User: How can an antibody grip a surface where exposed aromatic rings lie among charged side chains? The target is a cold shock protein from Acholeplasmataceae.

Target sequence: MQDKKEQGTCRWFSKDKGYGFIISADGKDIFVHYSSIQTEVFGRKTLNENDKVEFTVKEGDRGAQAVDVVVVNE

Starting antibody Fv: VH: QITLKESGPTLVKPTQTLTLTCTFSGFSLDNDLVLLSWIRQPPGKALEWLASIDYDDYKSNNPSLKSRLTVTKDTSKNQVVLTMTNMDPVDTATYYCARKDFGVGDHDAFDIWGQGTLVTVSS VL: DIQMTQSPSSLSTSVGDRVTITCRASQDIRYFLAWYQQKPGKAPKLLIYAADKLESGVASRFSGSGSGTDFTFTISSLQPEDVATYFCQQSWESPWTFGQGTKLEIK

Predicted structure:
């Protein structure tokens, strides 16, 4: 089964670059593109450093990326 | 086996439009987590970033060049194209195509470069 | 724009010596710094990314350190093949800018 939702923390994200990285619960860096972020602040798909996030990992030929990324509040 | 190769004219007259093509192999600009950039180096001077395009068609340009730049990709041909308008002798430089690969952890640097092509702008 | 200032602009030293090159950013760029080697007539080669991480296939005598505004590149024991110009580059804020370079020579 695995449409597996994962949790992690935004390591950094740059709206200027359009991408960033999430660190997963197991300590891996996972690439995130702005187009994969579902959370919006004033119409912008973005993350802040240390945001807690939920996401699904999409495996590619040369790496994994985070998709369906949502900021979660505590 | 990853390669990038720049091609295009080596001599351009002032006011003309420069078109450079970067032909790449060994990766996919649609399926791999990569970005290609154009970077130039005037003789004896520092490198200057010009423009980028990524796997998801996100584009960015150096704002100092004020829309003189257009970058596009044709992934069916494994090509990225730079168009630079209104060329001037100060634009004489070696023009490089370079890649970032995001599939390797927190990697935000240009890991593969083409050999470069010298473009001279003179009357 | 973020200015990157390298020091020294040139350096001449002996095989086996420790080489240190510094790079200062005009504002905080956290760890978003890379170091490149460029030999005459050749494209730059990536050595260090994220301030202190060694690129795959690069010799372990190369290293980097620093964060914020002050960064250091080190060759632990200079080899003849290390004669080149070395550049830092920030990737924190557009436009992504390069240092002017440090030309390294062997005495």
């Amino acid at each position: 089964m695995q449409d597996k939702k994962e949790q992690g923390t935004c390591r950094w994200f740059s709206k200027d670059k359009g991408y960033g990285f999430i660190i997963s619960a197991d300590g891996k860096d996972i690439f995130v593109h702005y187009s994969s972020i579902q959370t919006e602040v004033f119409g912008r798909k973005t993350l802040n450093e240390n945001d807690k996030v939920e996401f699904t990992v999409k495996e590619g030929d040369r790496g994994a990326q985070a998709v369906d990324v949502v900021v979660v509040n505590e | 086996q990853i390669t990038l190769k720049e091609s295009g004219p080596t001599l351009v007259k002032p006011t003309q439009t420069l078109t450079l093509t970067c032909t790449f192999s060994g990766f996919s600009l649609d399926n791999d987590l990569v970005l290609l950039s154009w970077i130039r180096q005037p003789p004896g001077k520092a490198l200057e970033w010009l423009a980028s395009i990524d796997y998801d068609d996100y584009k960015s340009n150096n704002p100092s060049l004020k829309s003189r730049l257009t970058v596009t990709k044709d992934t069916s041909k494994n090509q990225v194209v730079l168009t630079m308008t209104n060329m001037d002798p100060v634009d004489t430089a070696t023009y490089y195509c370079a890649r970032k690969d995001f599939g390797v952890g927190d990697h935000d640097a240009f890991d593969i470069w083409g050999q470069g092509t010298l473009v001279t702008v003179s009357s | 724009d973020i200015q990157m200032t390298q020091s020294p602009s040139s350096l001449s030293t002996s095989v086996g010596d420790r080489v240190t090159i510094t790079c200062r950013a005009s504002q905080d760029i956290r760890y978003f710094l890379a170091w490149y080697q460029q030999k005459p007539g050749k494209a730059p080669k990536l050595l260090i990314y994220a301030a202190d991480k060694l690129e795959s296939g690069v010799a372990s005598r190369f290293s980097g350190s620093g964060s914020g505004t002050d960064f250091t590149f080190t060759i632990s024991s200079l080899q003849p093949e290390d004669v080149a110009t070395y550049f830092c580059q920030q990737s924190w804020e557009s436009p992504w800018t390069f240092g002017q370079g440090t030309k390294l020579e062997i005495k």

Expert: It has to cover the rings while giving nearby charges either partners or access to water. Every structure and binding outcome here comes from computation, not measurement. HC and LC mark the binder's heavy and light chains, each numbered sequentially.

User: What do HC F102Y and LC R30L do?

Expert: HC Phe102 rests against target Tyr19 and Phe31, and LC Arg30 forms a salt bridge with target Glu49. The pair is predicted to impair binding. No reliable pose emerges, but burying a hydroxyl or removing a charge could be responsible.

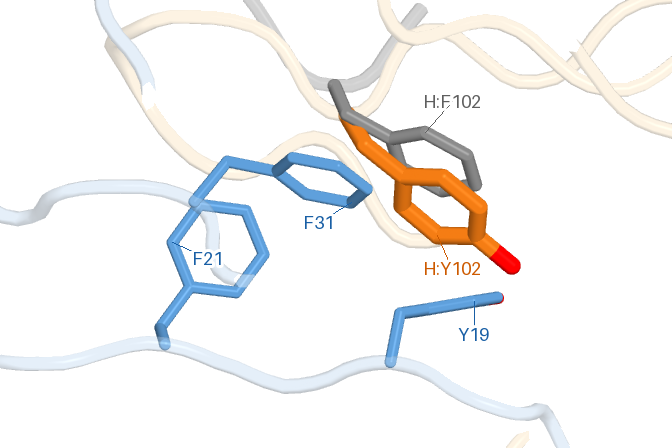
HC F102Y is overlaid on the parent pose, with the old side chain gray, the new one orange, and target Tyr19, Phe21 and Phe31 blue. Throughout, dashed lines are the polar contacts of just the one model drawn; the description keeps to bonds found in a majority of the models.

User: And HC D32E with HC F102K?

Expert: HC Asp32 touches target Arg62, while HC Phe102 meets the aromatic patch. Predicted affinity falls sharply, leaving no dependable structure. A charged lysine probably suits those rings poorly.

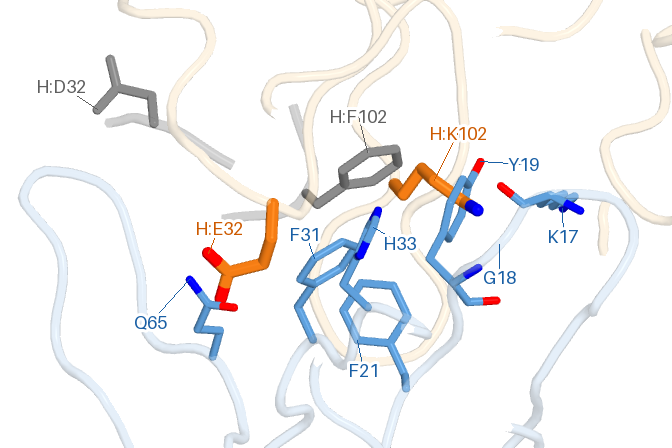
HC D32E and F102K are overlaid on the parent pose near target Tyr19, Phe21 and Phe31.

User: What about HC R99S with LC F32Y?

Expert: HC Arg99 has no stable target contact, and LC Phe32 lies against target Trp12. Predicted binding is greatly reduced, and the pose is uncertain. The arginine may support its loop, or the added hydroxyl may fit badly.

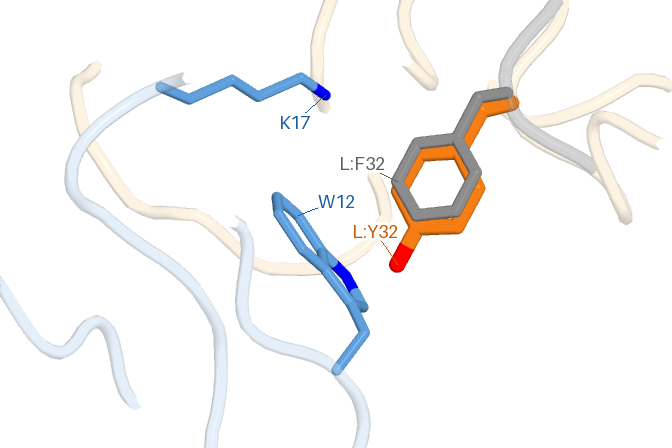
LC F32Y is overlaid on the parent pose beside target Trp12 and Lys17.

User: How do HC L33H and LC S94D fare?

Expert: HC Leu33 contacts target Phe31 and Gln65, and the LC Ser94 backbone hydrogen-bonds to target Asp16. Predicted affinity is much lower. The geometry is unresolved, though histidine adds polarity at a hydrophobic contact and aspartate could repel target Asp16.

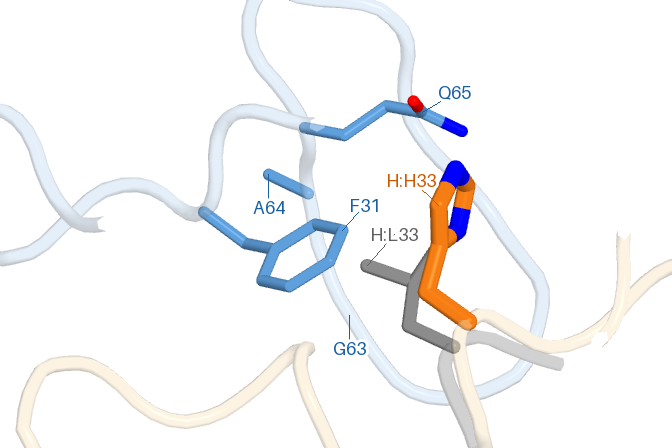
HC L33H is overlaid on the parent pose near target Phe31 and Gln65.

User: What follows from LC R30K and F32M?

Expert: The original residues engage target Glu49 and Trp12, respectively. Predicted binding is essentially unchanged, so the parent sequence stays. Methionine still covers target Trp12, lysine loses the salt bridge, and LC Tyr31 now leans on target Arg11. That bridge seems dispensable here, unless the other changes compensate.

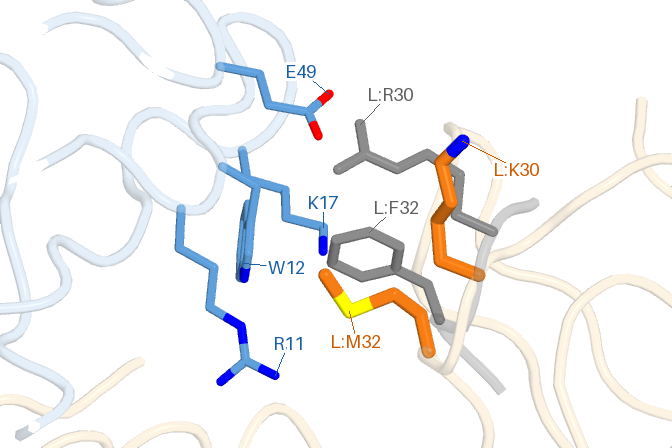
LC R30K and F32M appear with target Arg11, Trp12 and Glu49.

User: And HC D106T with HC D108K?

Expert: HC Asp106 pairs with target Arg11 and hydrogen-bonds to Trp12; HC Asp108 does likewise with target Lys17 and Tyr19. The edits are expected to reduce affinity severely. No pose is trustworthy, plausibly because both salt bridges are forfeited and lysine faces a positive charge.

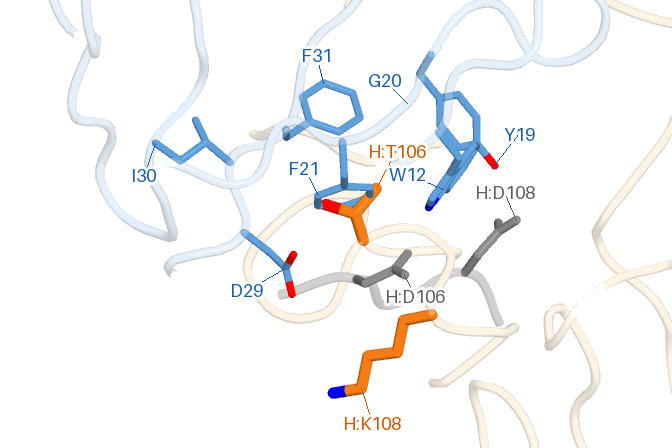
HC D106T and D108K are overlaid on the parent pose near target Trp12 and Tyr19.

User: What about HC L33A and L35I?

Expert: HC Leu33 sits against target Phe31 and Gln65, while HC Leu35 grazes target Tyr19. Predicted affinity falls. The placement is uncertain, but alanine may be too short to cover the ring.

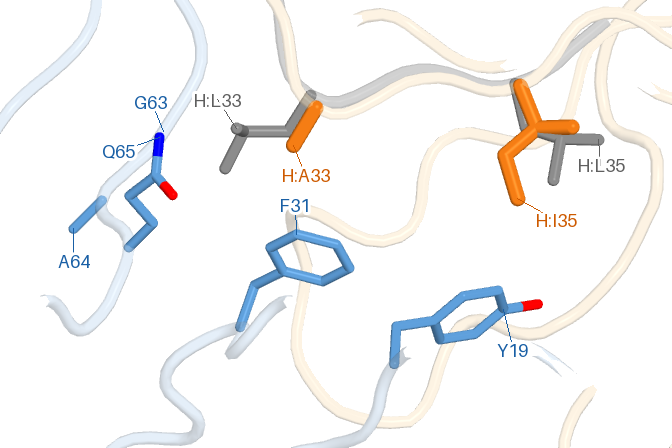
HC L33A and L35I are overlaid on the parent pose near target Tyr19, Phe31 and Gln65.

User: And HC L33T with HC H107D?

Expert: HC Leu33 covers target Phe31, whereas HC Histidine's position 107 has no consistent partner. Predicted binding is strongly reduced, with no settled pose. Threonine may lack leucine's nonpolar reach, though the added charge could also matter.

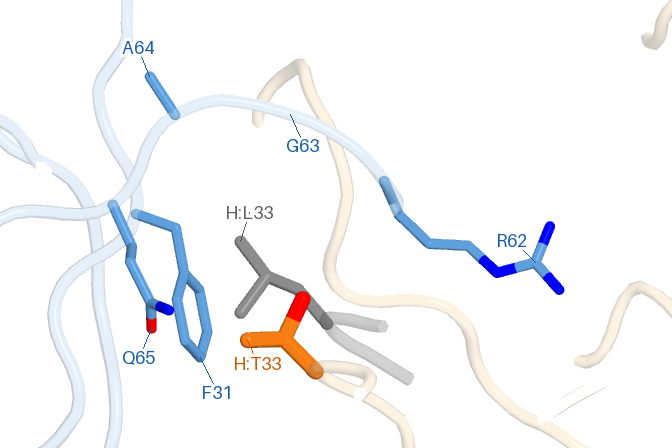
HC L33T appears with target Phe31, Arg62 and Gln65.

User: What do LC W92Q and S94T do?

Expert: LC Trp92 brushes target Lys17, and LC Ser94 bonds to target Asp16 through its backbone. Predicted affinity rises, and both edits enter the parent sequence. Threonine keeps that bond, adding another and packing against target Asp16, while glutamine skims target Ser14 and Lys17. New hydrogen bonds also link HC Gly26 to target Arg62 and HC Tyr58 to the target Asp16 backbone. A closer fit around that aspartate may explain the gain, though neither edit is isolated.

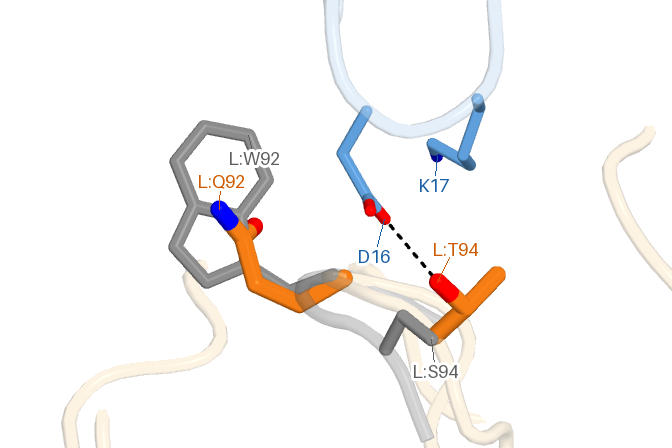
LC S94T and W92Q appear with target Asp16 and Lys17.

User: How about HC L33Q and F102S?

Expert: Both old residues touch target Phe31, with HC Phe102 also reaching target Tyr19 and Phe21. This round is predicted to impair binding heavily. No clear pose forms, probably because polar side chains replace the hydrophobic cover.

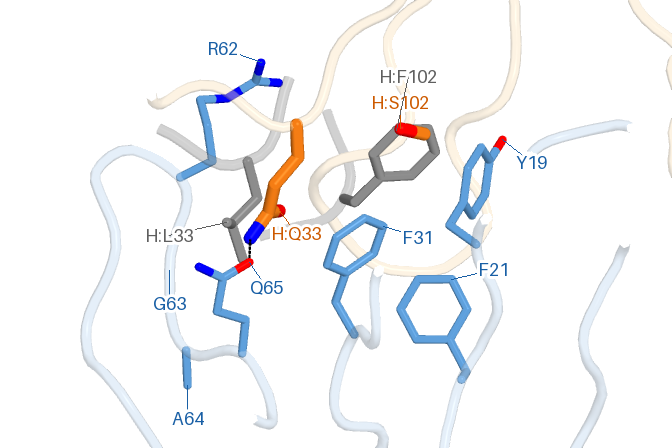
HC L33Q and F102S appear with target Tyr19, Phe21 and Phe31.

User: And HC G103S with LC W96L?

Expert: HC Gly103 lightly touches target Arg62 and Gly63, and LC Trp96 lies along target Lys17. Predicted binding is improved, so both edits carry forward. Serine hydrogen-bonds to the target Arg62 backbone, while leucine has no lasting contact. HC Lys100 gains a bond to target Tyr19, and HC Gly26 loses its bond. The new bonds may anchor the CDR-H3 loop.

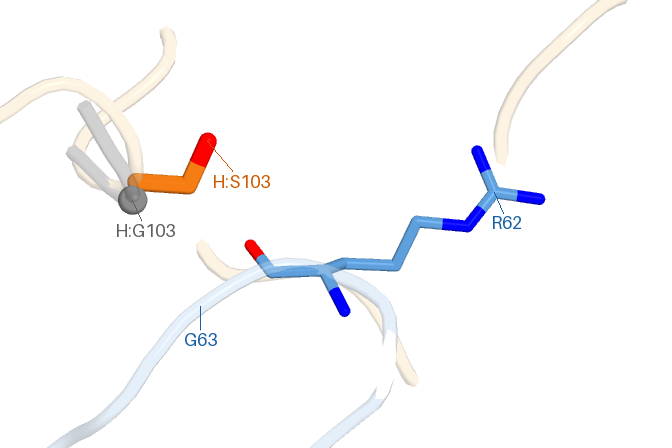
HC G103S appears with target Arg62 and Gly63.

User: What happens with HC F102Y and LC T94N?

Expert: HC Phe102 spans target Tyr19, Phe21 and Phe31, and LC Thr94 holds target Asp16. Predicted affinity is far lower. Yet tyrosine keeps the ring contacts and bonds to target Tyr19, asparagine still engages target Asp16, and the HC Gly26 bond returns. The contacts do not explain this result.

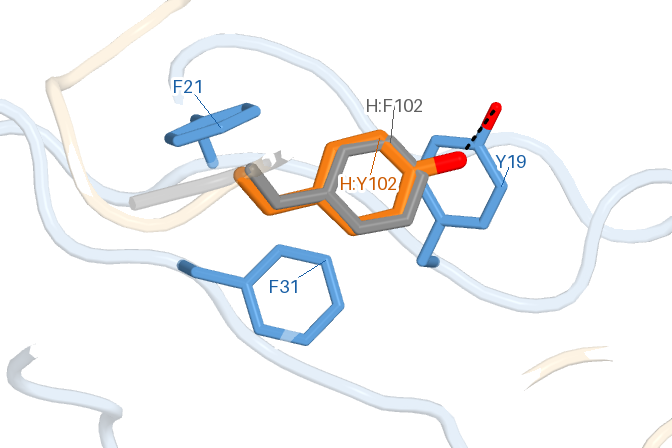
HC F102Y appears with target Tyr19, Phe21 and Phe31.

User: And HC K59T with LC R30G?

Expert: HC Lys59 has no regular target partner, and LC Arg30 pairs with target Glu49. Predicted affinity falls steeply. Neither replacement holds a contact. Since lysine at LC 30 is tolerated without the bridge, lost positive charge or glycine's flexibility may matter, as may the HC edit.

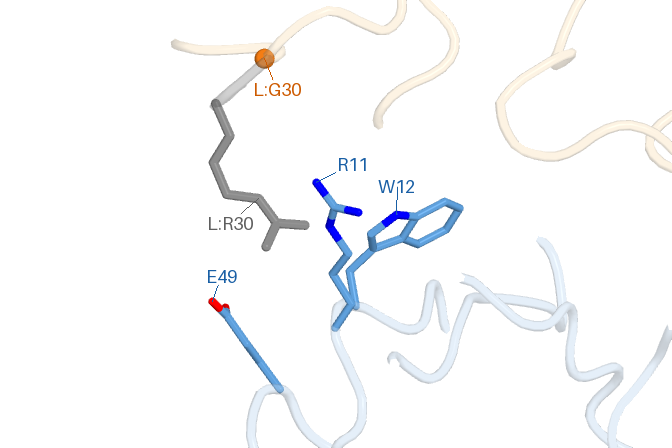
LC R30G appears with target Arg11, Trp12 and Glu49.

User: What about HC H107W and LC R30Y?

Expert: HC His107 now grazes target Phe21, and LC Arg30 bridges to target Glu49. The pair is expected to reduce affinity greatly. With no reliable structure, crowding and lost charge are only possible causes.

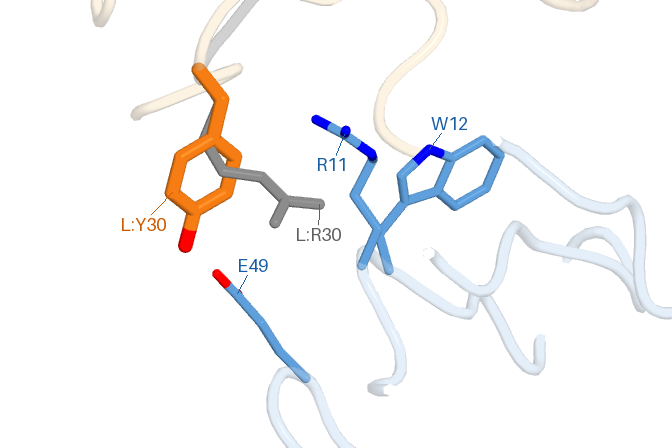
LC R30Y is overlaid on the parent pose near target Arg11, Trp12 and Glu49.

User: How do HC L33D and Y55R fare?

Expert: Both old residues contact target Phe31 and Gln65, and HC Tyr55 also meets target His33. Predicted binding is drastically reduced. The pose is undetermined, but burying charges against these rings is probably costly.

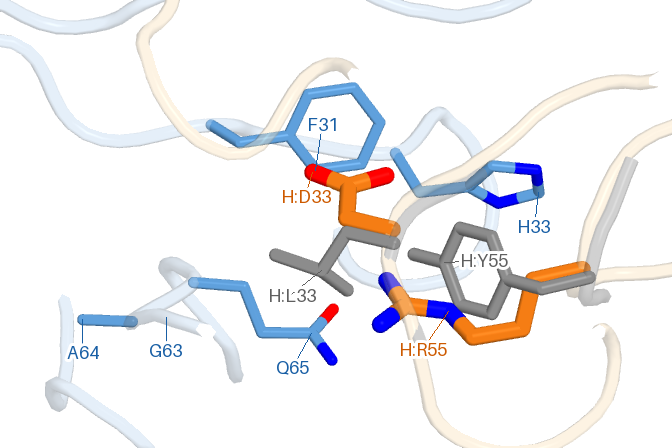
HC L33D and Y55R are overlaid on the parent pose near target Phe31, His33 and Gln65.

User: And HC D56Q with HC G105L?

Expert: HC Asp56 touches target His33 and hydrogen-bonds to Ser35; HC Gly105 skims target Phe21 and Asp29. Predicted affinity is lower. Glutamine retains only the His33 contact, leucine meets target Asp29, and, among other shifts, HC Asp106 stops packing against target Trp12. The added bulk may displace the loops.

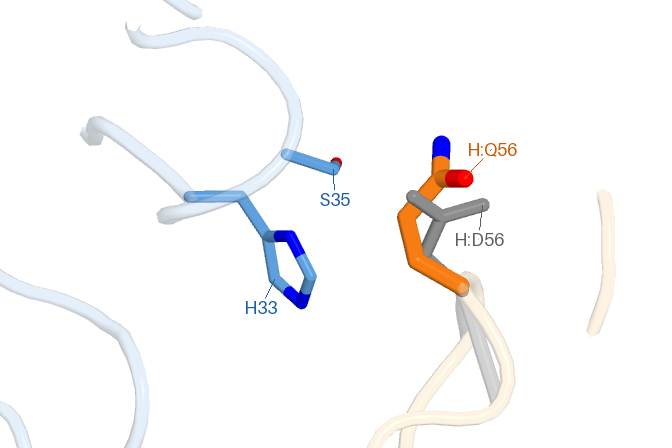
HC D56Q appears with target His33 and Ser35.

User: What about HC L33M and G105Q?

Expert: HC Leu33 adjoins target Phe31 and Gln65, and HC Gly105 lies near target Phe21 and Asp29. These edits are predicted to impair binding severely, with no convincing pose. Leucine's branched shape may matter, or HC 105 may have little room.

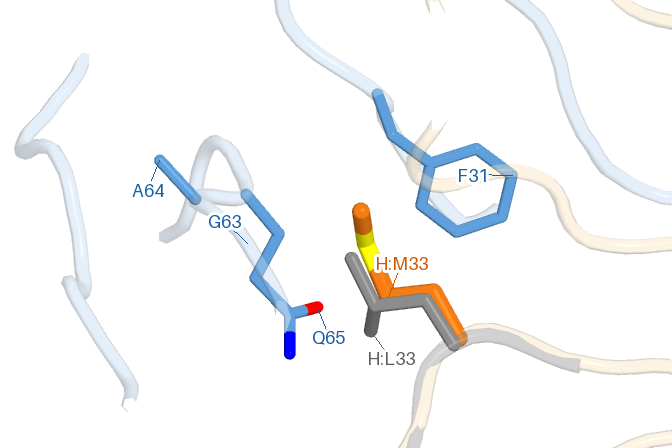
HC L33M is overlaid on the parent pose near target Phe31 and Gln65.

User: And HC D56A with LC F32M?

Expert: HC Asp56 contacts target His33 and Ser35, and LC Phe32 covers target Trp12. The pair is expected to enhance affinity and joins the parent sequence. Alanine and methionine keep the ring contacts, although the bond to target Ser35 and the packing of HC Asp106 on target Trp12 disappear. Contacts alone do not explain the gain; alanine may avoid the cost of stripping water from an aspartate.

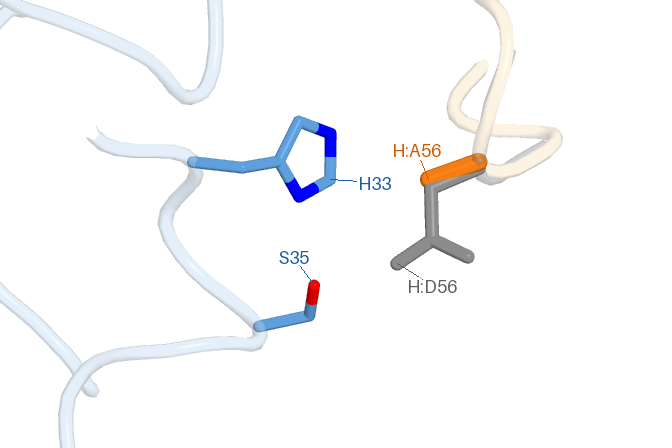
HC D56A appears with target His33 and Ser35.

User: Which design ranks highest, and what does this target want?

Expert: The best carries HC D56A and G103S with LC F32M, W92Q, S94T and W96L, and its predicted affinity is far higher than the starting design's.

Its sequence: VH: QITLKESGPTLVKPTQTLTLTCTFSGFSLDNDLVLLSWIRQPPGKALEWLASIDYADYKSNNPSLKSRLTVTKDTSKNQVVLTMTNMDPVDTATYYCARKDFSVGDHDAFDIWGQGTLVTVSS VL: DIQMTQSPSSLSTSVGDRVTITCRASQDIRYMLAWYQQKPGKAPKLLIYAADKLESGVASRFSGSGSGTDFTFTISSLQPEDVATYFCQQSQETPLTFGQGTKLEIK

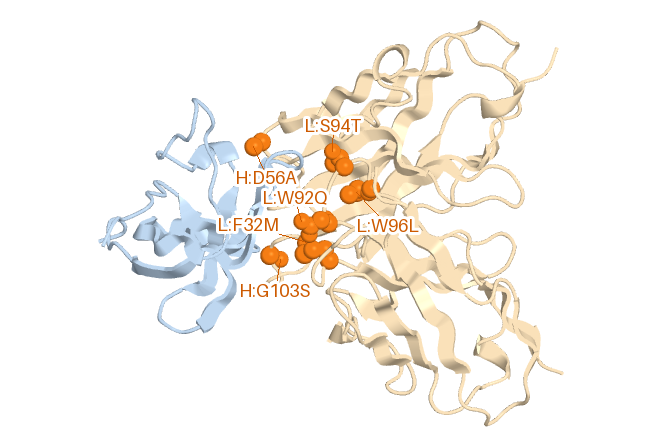
The whole complex shows the target in pale blue and the binder in pale orange, with changed side chains as orange spheres.

The predictions favor hydrophobic cover for the target's rings: HC Leu33, Tyr55 and Phe102 around target Phe31, and methionine or phenylalanine at LC 32 against target Trp12. Around these, they favor complementary charges, with HC Asp32, Asp106 and Asp108 facing target Arg62, Arg11 and Lys17, and a positive residue at LC 30 near target Glu49. Small side chains complete the fit: LC Thr94 and HC Ser103 for hydrogen bonds, and HC Ala56 beside target His33.

They disfavor replacing HC Leu33 or Phe102, removing the CDR-H3 aspartates at 106 and 108, neutralizing LC 30, or enlarging HC Gly105. Because the edits come in pairs, each single-position preference remains an inference.